# Reshaping a minibinder against a fungal PPPDE domain

The surface we are looking at centres on an exposed, largely hydrophobic loop, with strands and further loops around it. It belongs to a PPPDE domain-containing protein from Exophiala dermatitidis, and a helical minibinder of 63 residues covers it.

Here is the target: MATYTVYIVSYTSIPIFHEGIYIEEKAGKGWLYHIIGGHGPGWQYEMKQRNNIENSKQYHDKYVQGKIAQTDFQKVDQVCRTIRMPQNEYRAGVSFQRDCRHWVREALTELENRGYFRRER

And our starting binder: DYEEFYNRPTKEEKKVFRAFMKAAKKNPKAMKKLERMQRGYQGEEMRKDIMRFMRKVVKEAKQ

Computed backbone of the complex, before any changes:
């Protein structure tokens, strides 16, 4: 069965490292699924091709998460579009900031629940 | 140029970030510490700590 590797990719950024889902079709070619913008202006979902991600000045690392069948690859964008944008929590005078990292993990969980993503580890 | 994944950094924060990235090429311990700090990120207070750390690394690289 032909499969693609699914990663969480991390980029150095301010105030936190930026994370996204990266699915590599072959060495040097893949797709980034992430949200950008932040709570102020609003989060925006983006899917875009990213080649040779290790060459980006901001690339920090990538973390293998598992596999997706090539025949399910088209479902990734569809599922990502269903994931709610992160909402901050405020309790007892403390702000709990939810962001792109939470969105990434929620999206991978949903892909797994629908049977498209096979988590490894 | 660097991508702006989050659209609220100040001009000073961007300048410090660029200088930090240059310094971190020769200082892998600084990059590892930044990674650890951001894992505990809870909002604006941690942002201040992160910027203070980056400024410190940049200052030390000039010595």

The target's central loop runs T12, S13, I14, P15, I16, F17. Every structure here is predicted, and every verdict on binding is computed from those models, with nothing measured. Each round makes substitutions in the best binder so far, which we call the reference.

## E13T/F17W/M21L

We begin in the binder's second helix. E13 grazes target I14, binder F17 lies against target T12, S13, I14 and Q58, and M21 meets target T12.

The predicted effect of E13T/F17W/M21L on binding is strongly negative, so we keep the starting design. No reliable pose emerges. Tryptophan may be too bulky here, but we cannot separate the substitutions.

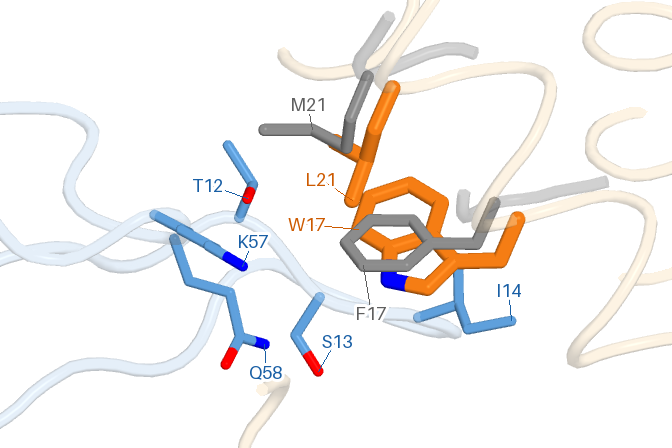
F17W and M21L near target T12, S13, I14 and Q58, with old side chains gray, new ones orange and target residues blue. Each close-up shows one of several predicted models, with close polar atoms joined by dashes; the discussion ignores those that don't recur across predictions.

## Q38I/R39E/Q42H/R47L

Binder Q38 rests on target I16 and F17 and hydrogen-bonds to R101 and the F17 backbone. Binder R39 brushes target R101, Q42 brushes target S95 and F96, and R47 leans on target P15.

Think of this set as a large predicted downgrade, which we discard. The model cannot place the binder with confidence. Isoleucine lacks glutamine's hydrogen-bonding amide, one possible cause among several.

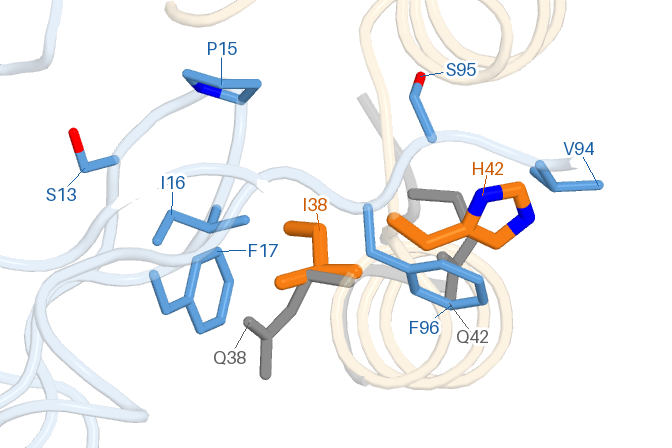
Q38I and Q42H beside target P15, I16, F17, S95 and F96.

## F5G/R18K/Y41Q

Binder F5 contacts target Y11, H18 and H34 and shares a backbone hydrogen bond with G37. Binder R18 has no consistent partner, while Y41 touches target P15, I16 and Q97, hydrogen-bonding to the last.

This variant is a better predicted binder than the reference, and takes its place. The pose shifts: G5 makes only glancing contact, K18 stays unengaged, and Q41 hydrogen-bonds to target S95 alongside F96 and Q97. Binder Y2 moves onto target Y11 and H34, so removing one ring may make room for another.

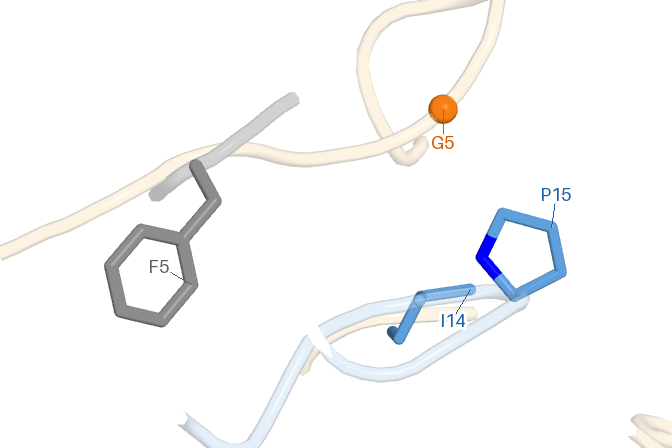
F5G near target I14 and P15, with the old binder laid onto the new pose.

## D1Q/E4V/F17Y

Binder D1 skims target S56 and Q58, and E4 meets target I16 and hydrogen-bonds to H18. Binder F17 covers target T12, S13, I14 and F17.

What D1Q/E4V/F17Y produces is much weaker predicted binding, so the reference stands. Without a dependable pose, we have no contacts to explain it.

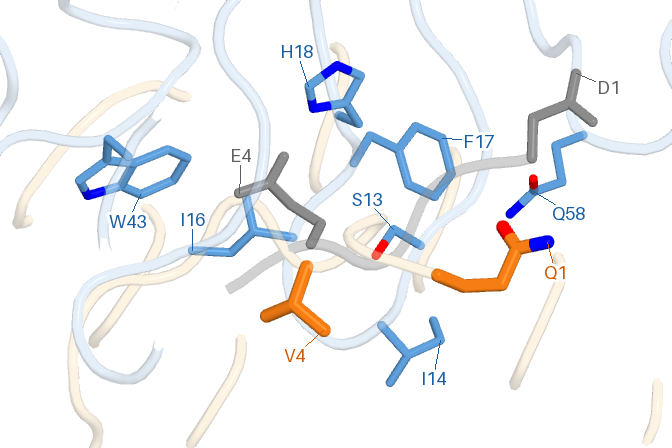
E4V and D1Q near target I16, H18 and Q58.

## P9M/F17L/Q42R/G43N

Binder P9 touches target I14, and F17 sits as before. Binder Q42 meets target P15, I16 and H39, hydrogen-bonding to D99 and the F96 backbone, while G43 grazes target S95.

The computed effect on binding is positive, and all four substitutions go forward. In a shifted pose, M9 reaches target S13 and I14, L17 retains T12 through I14, R42 meets V94 and F96, and N43 finds I16. Flexible aliphatic side chains may fit around target I14 more easily, though no single substitution can claim the gain.

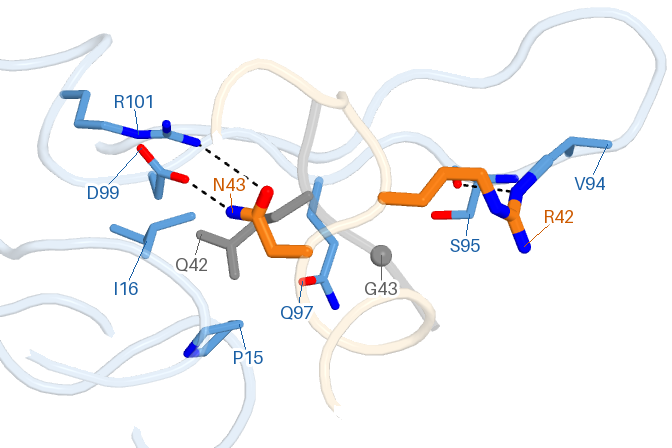
Q42R and G43N among target P15, I16, V94, S95 and Q97.

## Q38Y

Binder Q38 now lies on target I16 and F17, hydrogen-bonds to the P15 backbone, and uses its own backbone to bond with R101.

Think of Q38Y as a severe downgrade to predicted binding; we keep glutamine. Tyrosine still touches target I16 and F17 and bonds to the F17 backbone, but the P15 and R101 bonds disappear. A slender amide probably fits against this loop better than a rigid ring.

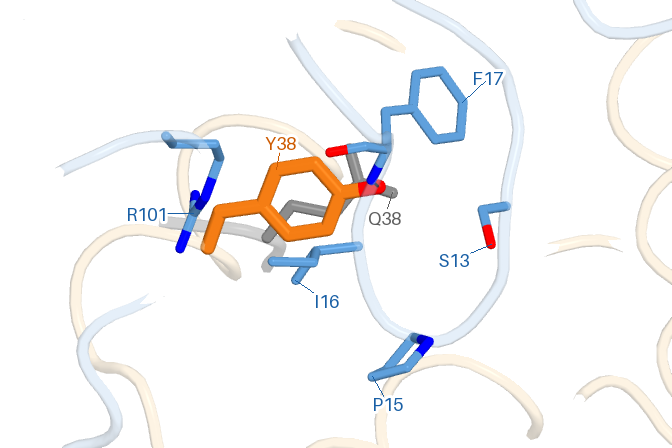
Q38Y beside target P15, I16, F17 and R101.

## Q41Y

Binder Q41 rests against target F96 and shares a backbone hydrogen bond with Q97.

The Q41Y variant is modelled as a better binder and becomes the reference. The restored tyrosine lies on target P15 and I16, where its ring plausibly buries more hydrophobic surface. Notice that Y41Q arrived in a successful group, yet reversing it now helps.

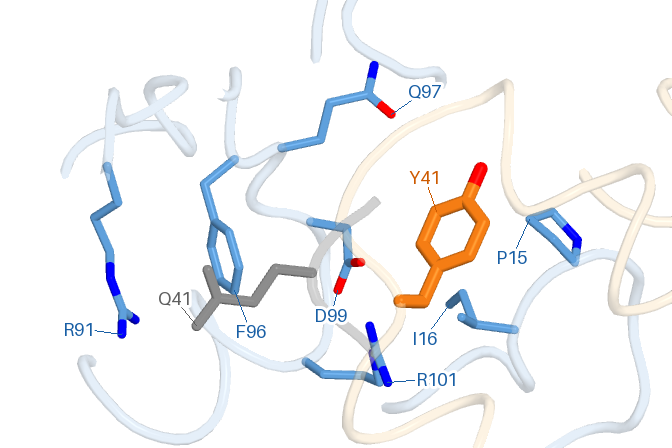
Q41Y among target P15, I16, F96 and Q97.

## R8K/M21K/M46S

Binder R8 hydrogen-bonds to the backbone of target G37, M21 touches target T12 and F17, and M46 has no regular partner.

What this trio produces is essentially unaltered predicted binding, and the reference stays. K8 lets go and S46 remains unengaged, while K21 hydrogen-bonds to target T12 and the K57 backbone. Gains may offset losses.

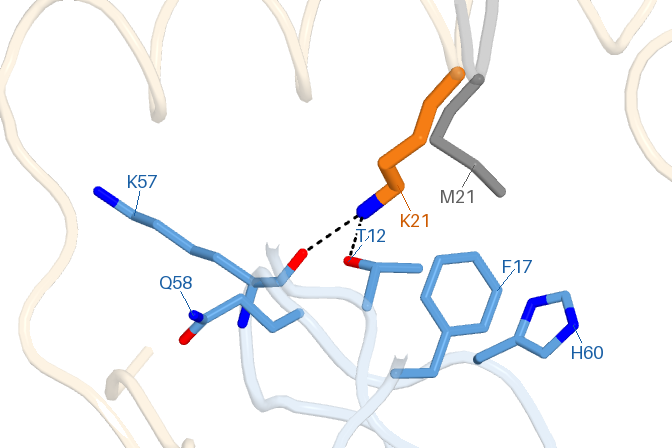
M21K near target T12, F17 and K57.

## Y2L/M9I/R42V

Binder Y2 sits against target Y11, H18 and H34, hydrogen-bonding to H18. Binder M9 touches target S13 and I14, and R42 meets target F96 and the Q97 backbone.

The predicted effect on binding is negative, so we leave these behind. The pose moves: L2 turns to target Q58, I9 keeps only I14, and V42 settles on P15, I16, H39 and F96. Binder Y41 loses target P15 and I16, which may contribute, though round by round we must be wary of blaming one contact.

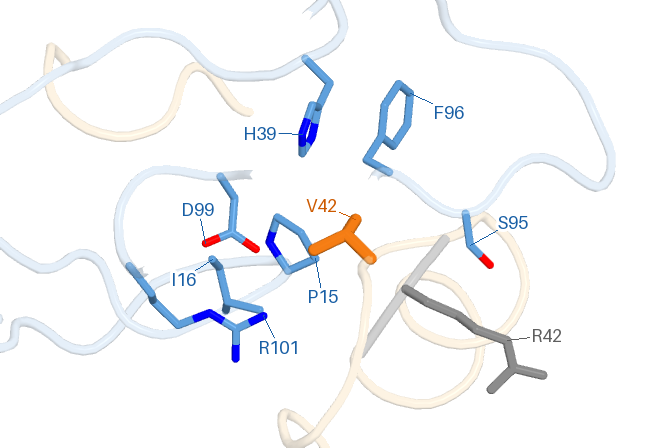
R42V among target P15, I16, H39 and F96.

## L17Y/E35M/Y41F

Binder L17 covers target T12 through I14, E35 has no lasting contact, and Y41 lies on target P15 and I16.

Think of this combination as a major predicted downgrade, also dropped. Y17 hydrogen-bonds to target T12 but loses S13, M35 gains target F17 and H60, and F41 keeps tyrosine's partners. Every variant with tyrosine or tryptophan at binder position 17 has fared badly, suggesting limited room, although none isolates that change.

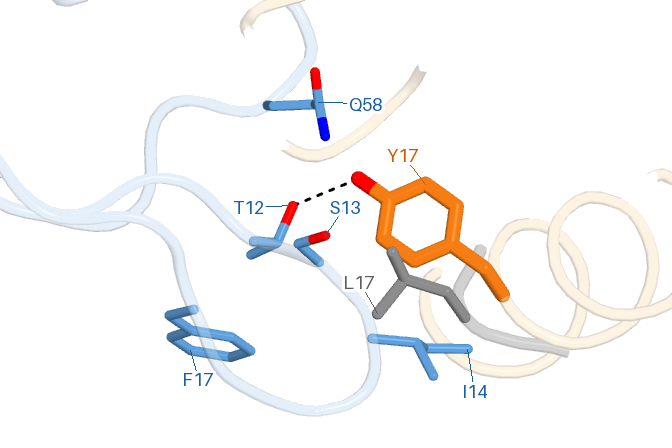
L17Y against target T12, S13 and I14.

## E4A

Binder E4 now touches target I36.

The E4A variant is predicted to bind about as well as the reference, which we retain. Alanine loses that contact, so it probably contributes little.

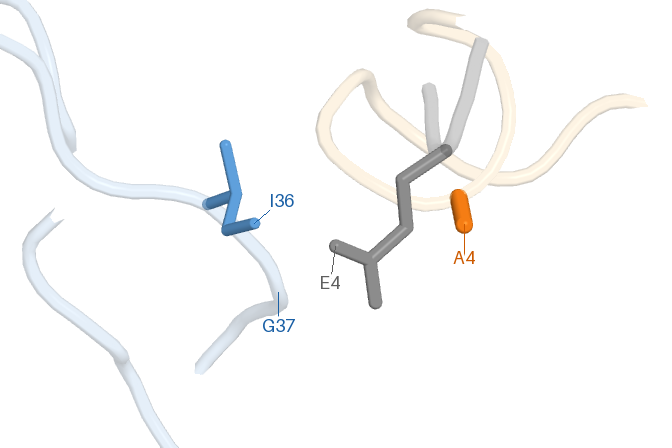
E4A near target I36 and G37.

## D1A/N43Q/M54F

Binder D1 hydrogen-bonds to target S56, N43 skims target Q97, and M54 touches target I14.

What these substitutions produce is far weaker modelled binding, and we reject them. A1 disengages, Q43 gains a hydrogen bond to target D99, and F54 stays on I14. Binder Q38 loses target F17 and Y41 loses target P15, hinting at a disturbed grip on the central loop.

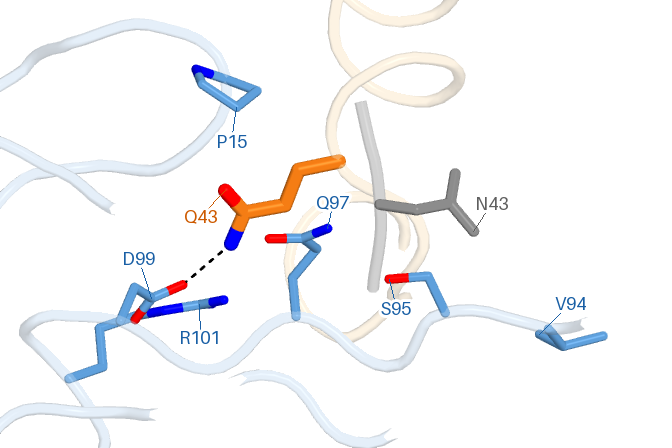
N43Q near target Q97 and D99.

## M54E

We return to binder M54 and its contact with target I14.

The predicted effect of M54E on binding is neutral, so methionine stays. Glutamate still reaches target I14, perhaps through its methylene groups. Binder Y2 loses target Y11 and H18, while E3 gains a salt bridge to target R50, possibly compensating.

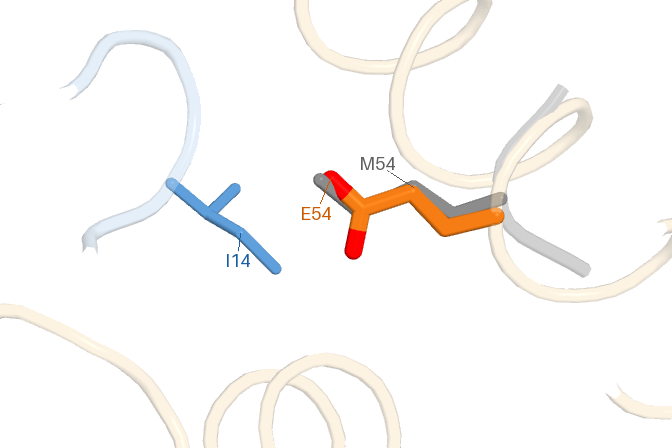
M54E beside target I14.

## E4M

Again we change binder E4, the neighbour of target I36.

Think of E4M as neutral for predicted binding; the reference is unchanged. Methionine finds no stable partner, reinforcing the impression that this position matters little in this pose.

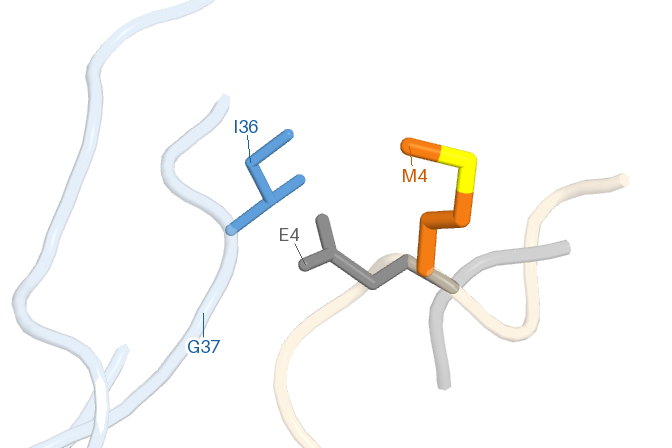
E4M near target I36 and G37.

## E44D

Binder E44, in the fourth helix, only brushes target Q97.

The E44D variant is computed to be about as good a binder as the reference, and is not adopted. Aspartate preserves the charge and the glancing contact, which probably explains the tie.

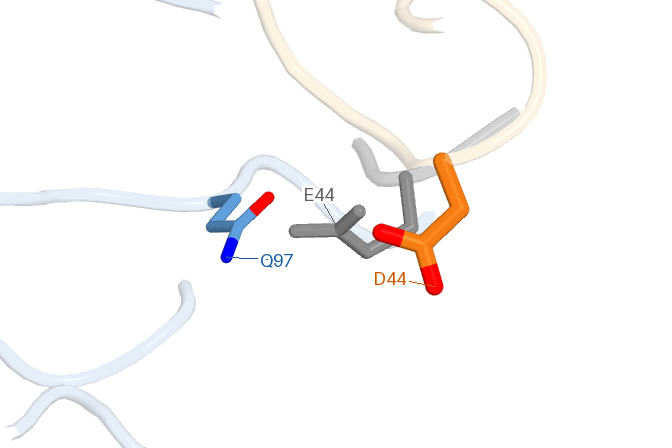
E44D beside target Q97.

## Y2W/R8Y/Q38Y/R47F

Binder Y2 meets target Y11, H18 and H34, and R8 bonds to target G37. Binder Q38 holds target P15 through F17 and R101, while R47 leans on target I14 and P15.

What this aromatic set produces is much weaker predicted binding, so we set it aside. The pose shifts, with W2 moving to target K57 and Q58, Y8 reaching P41, and F47 staying on I14 and P15. Y38 keeps the R101 bond but lacks the one to P15. Since Q38Y is damaging alone, it is a likely contributor.

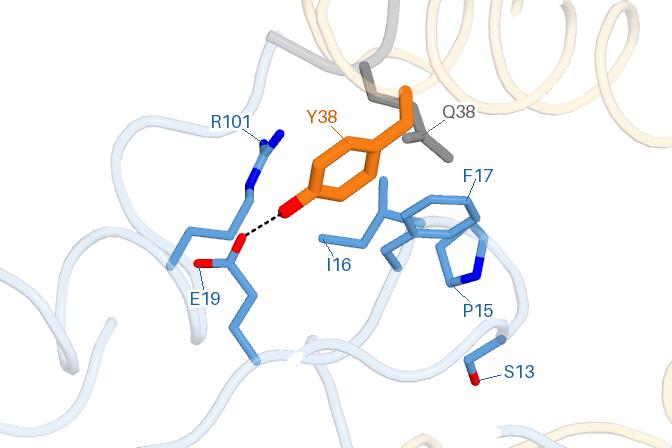
Q38Y near target P15, I16, F17 and R101.

## R42L

Binder R42 lies against target F96 and shares a backbone hydrogen bond with Q97.

The modelled effect of R42L on binding is neutral, and arginine stays. Leucine moves onto target P15, I16 and D99, while binder Y41 leaves P15 and I16 for F96. The neighbours apparently trade jobs.

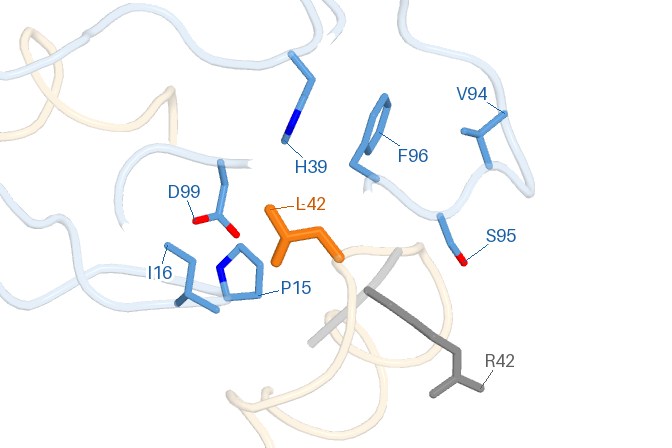
R42L among target P15, I16, F96 and D99.

## The final design and its interface

Our best design comes from the Q41Y round: DYEEGYNRMTKEEKKVLKAFMKAAKKNPKAMKKLERMQRGYRNEEMRKDIMRFMRKVVKEAKQ

It carries F5G/P9M/F17L/R18K/Q42R/G43N, with the original tyrosine back at position 41. Its modelled interface is confident, and its predicted binding far exceeds that of the start.

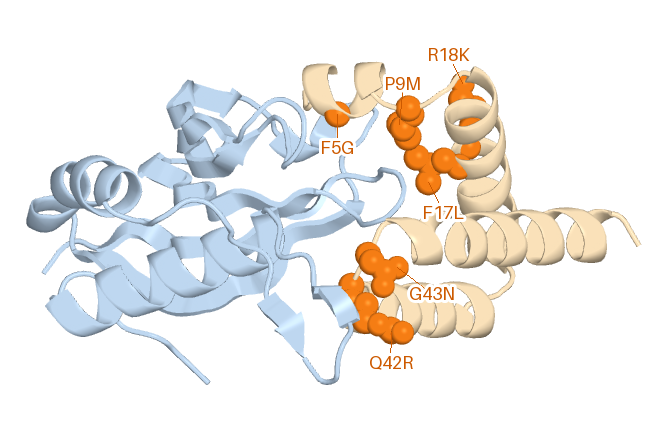
The final complex, with the target pale blue, the binder pale orange and side chains that differ from the start as orange spheres.

So what does this target want? The predictions favor hydrophobic cover over its central loop. Binder M9, L17, M51 and the long side chain of R47 surround target I14, while binder M21, M31 and L34 cover target F17.

The clearest evidence, from single substitutions, favors glutamine at binder position 38, bonding to the loop's backbone, and tyrosine at 41, over target P15 and I16. At the edges, the models tolerate variety at binder positions 4, 42, 44 and 54, and binder Y2 can lose target Y11 and H18 without a net cost.

The predictions argue against tyrosine at binder position 38 and, less conclusively, tyrosine or tryptophan at 17. They favor side chains that fit closely around the loop over added bulk.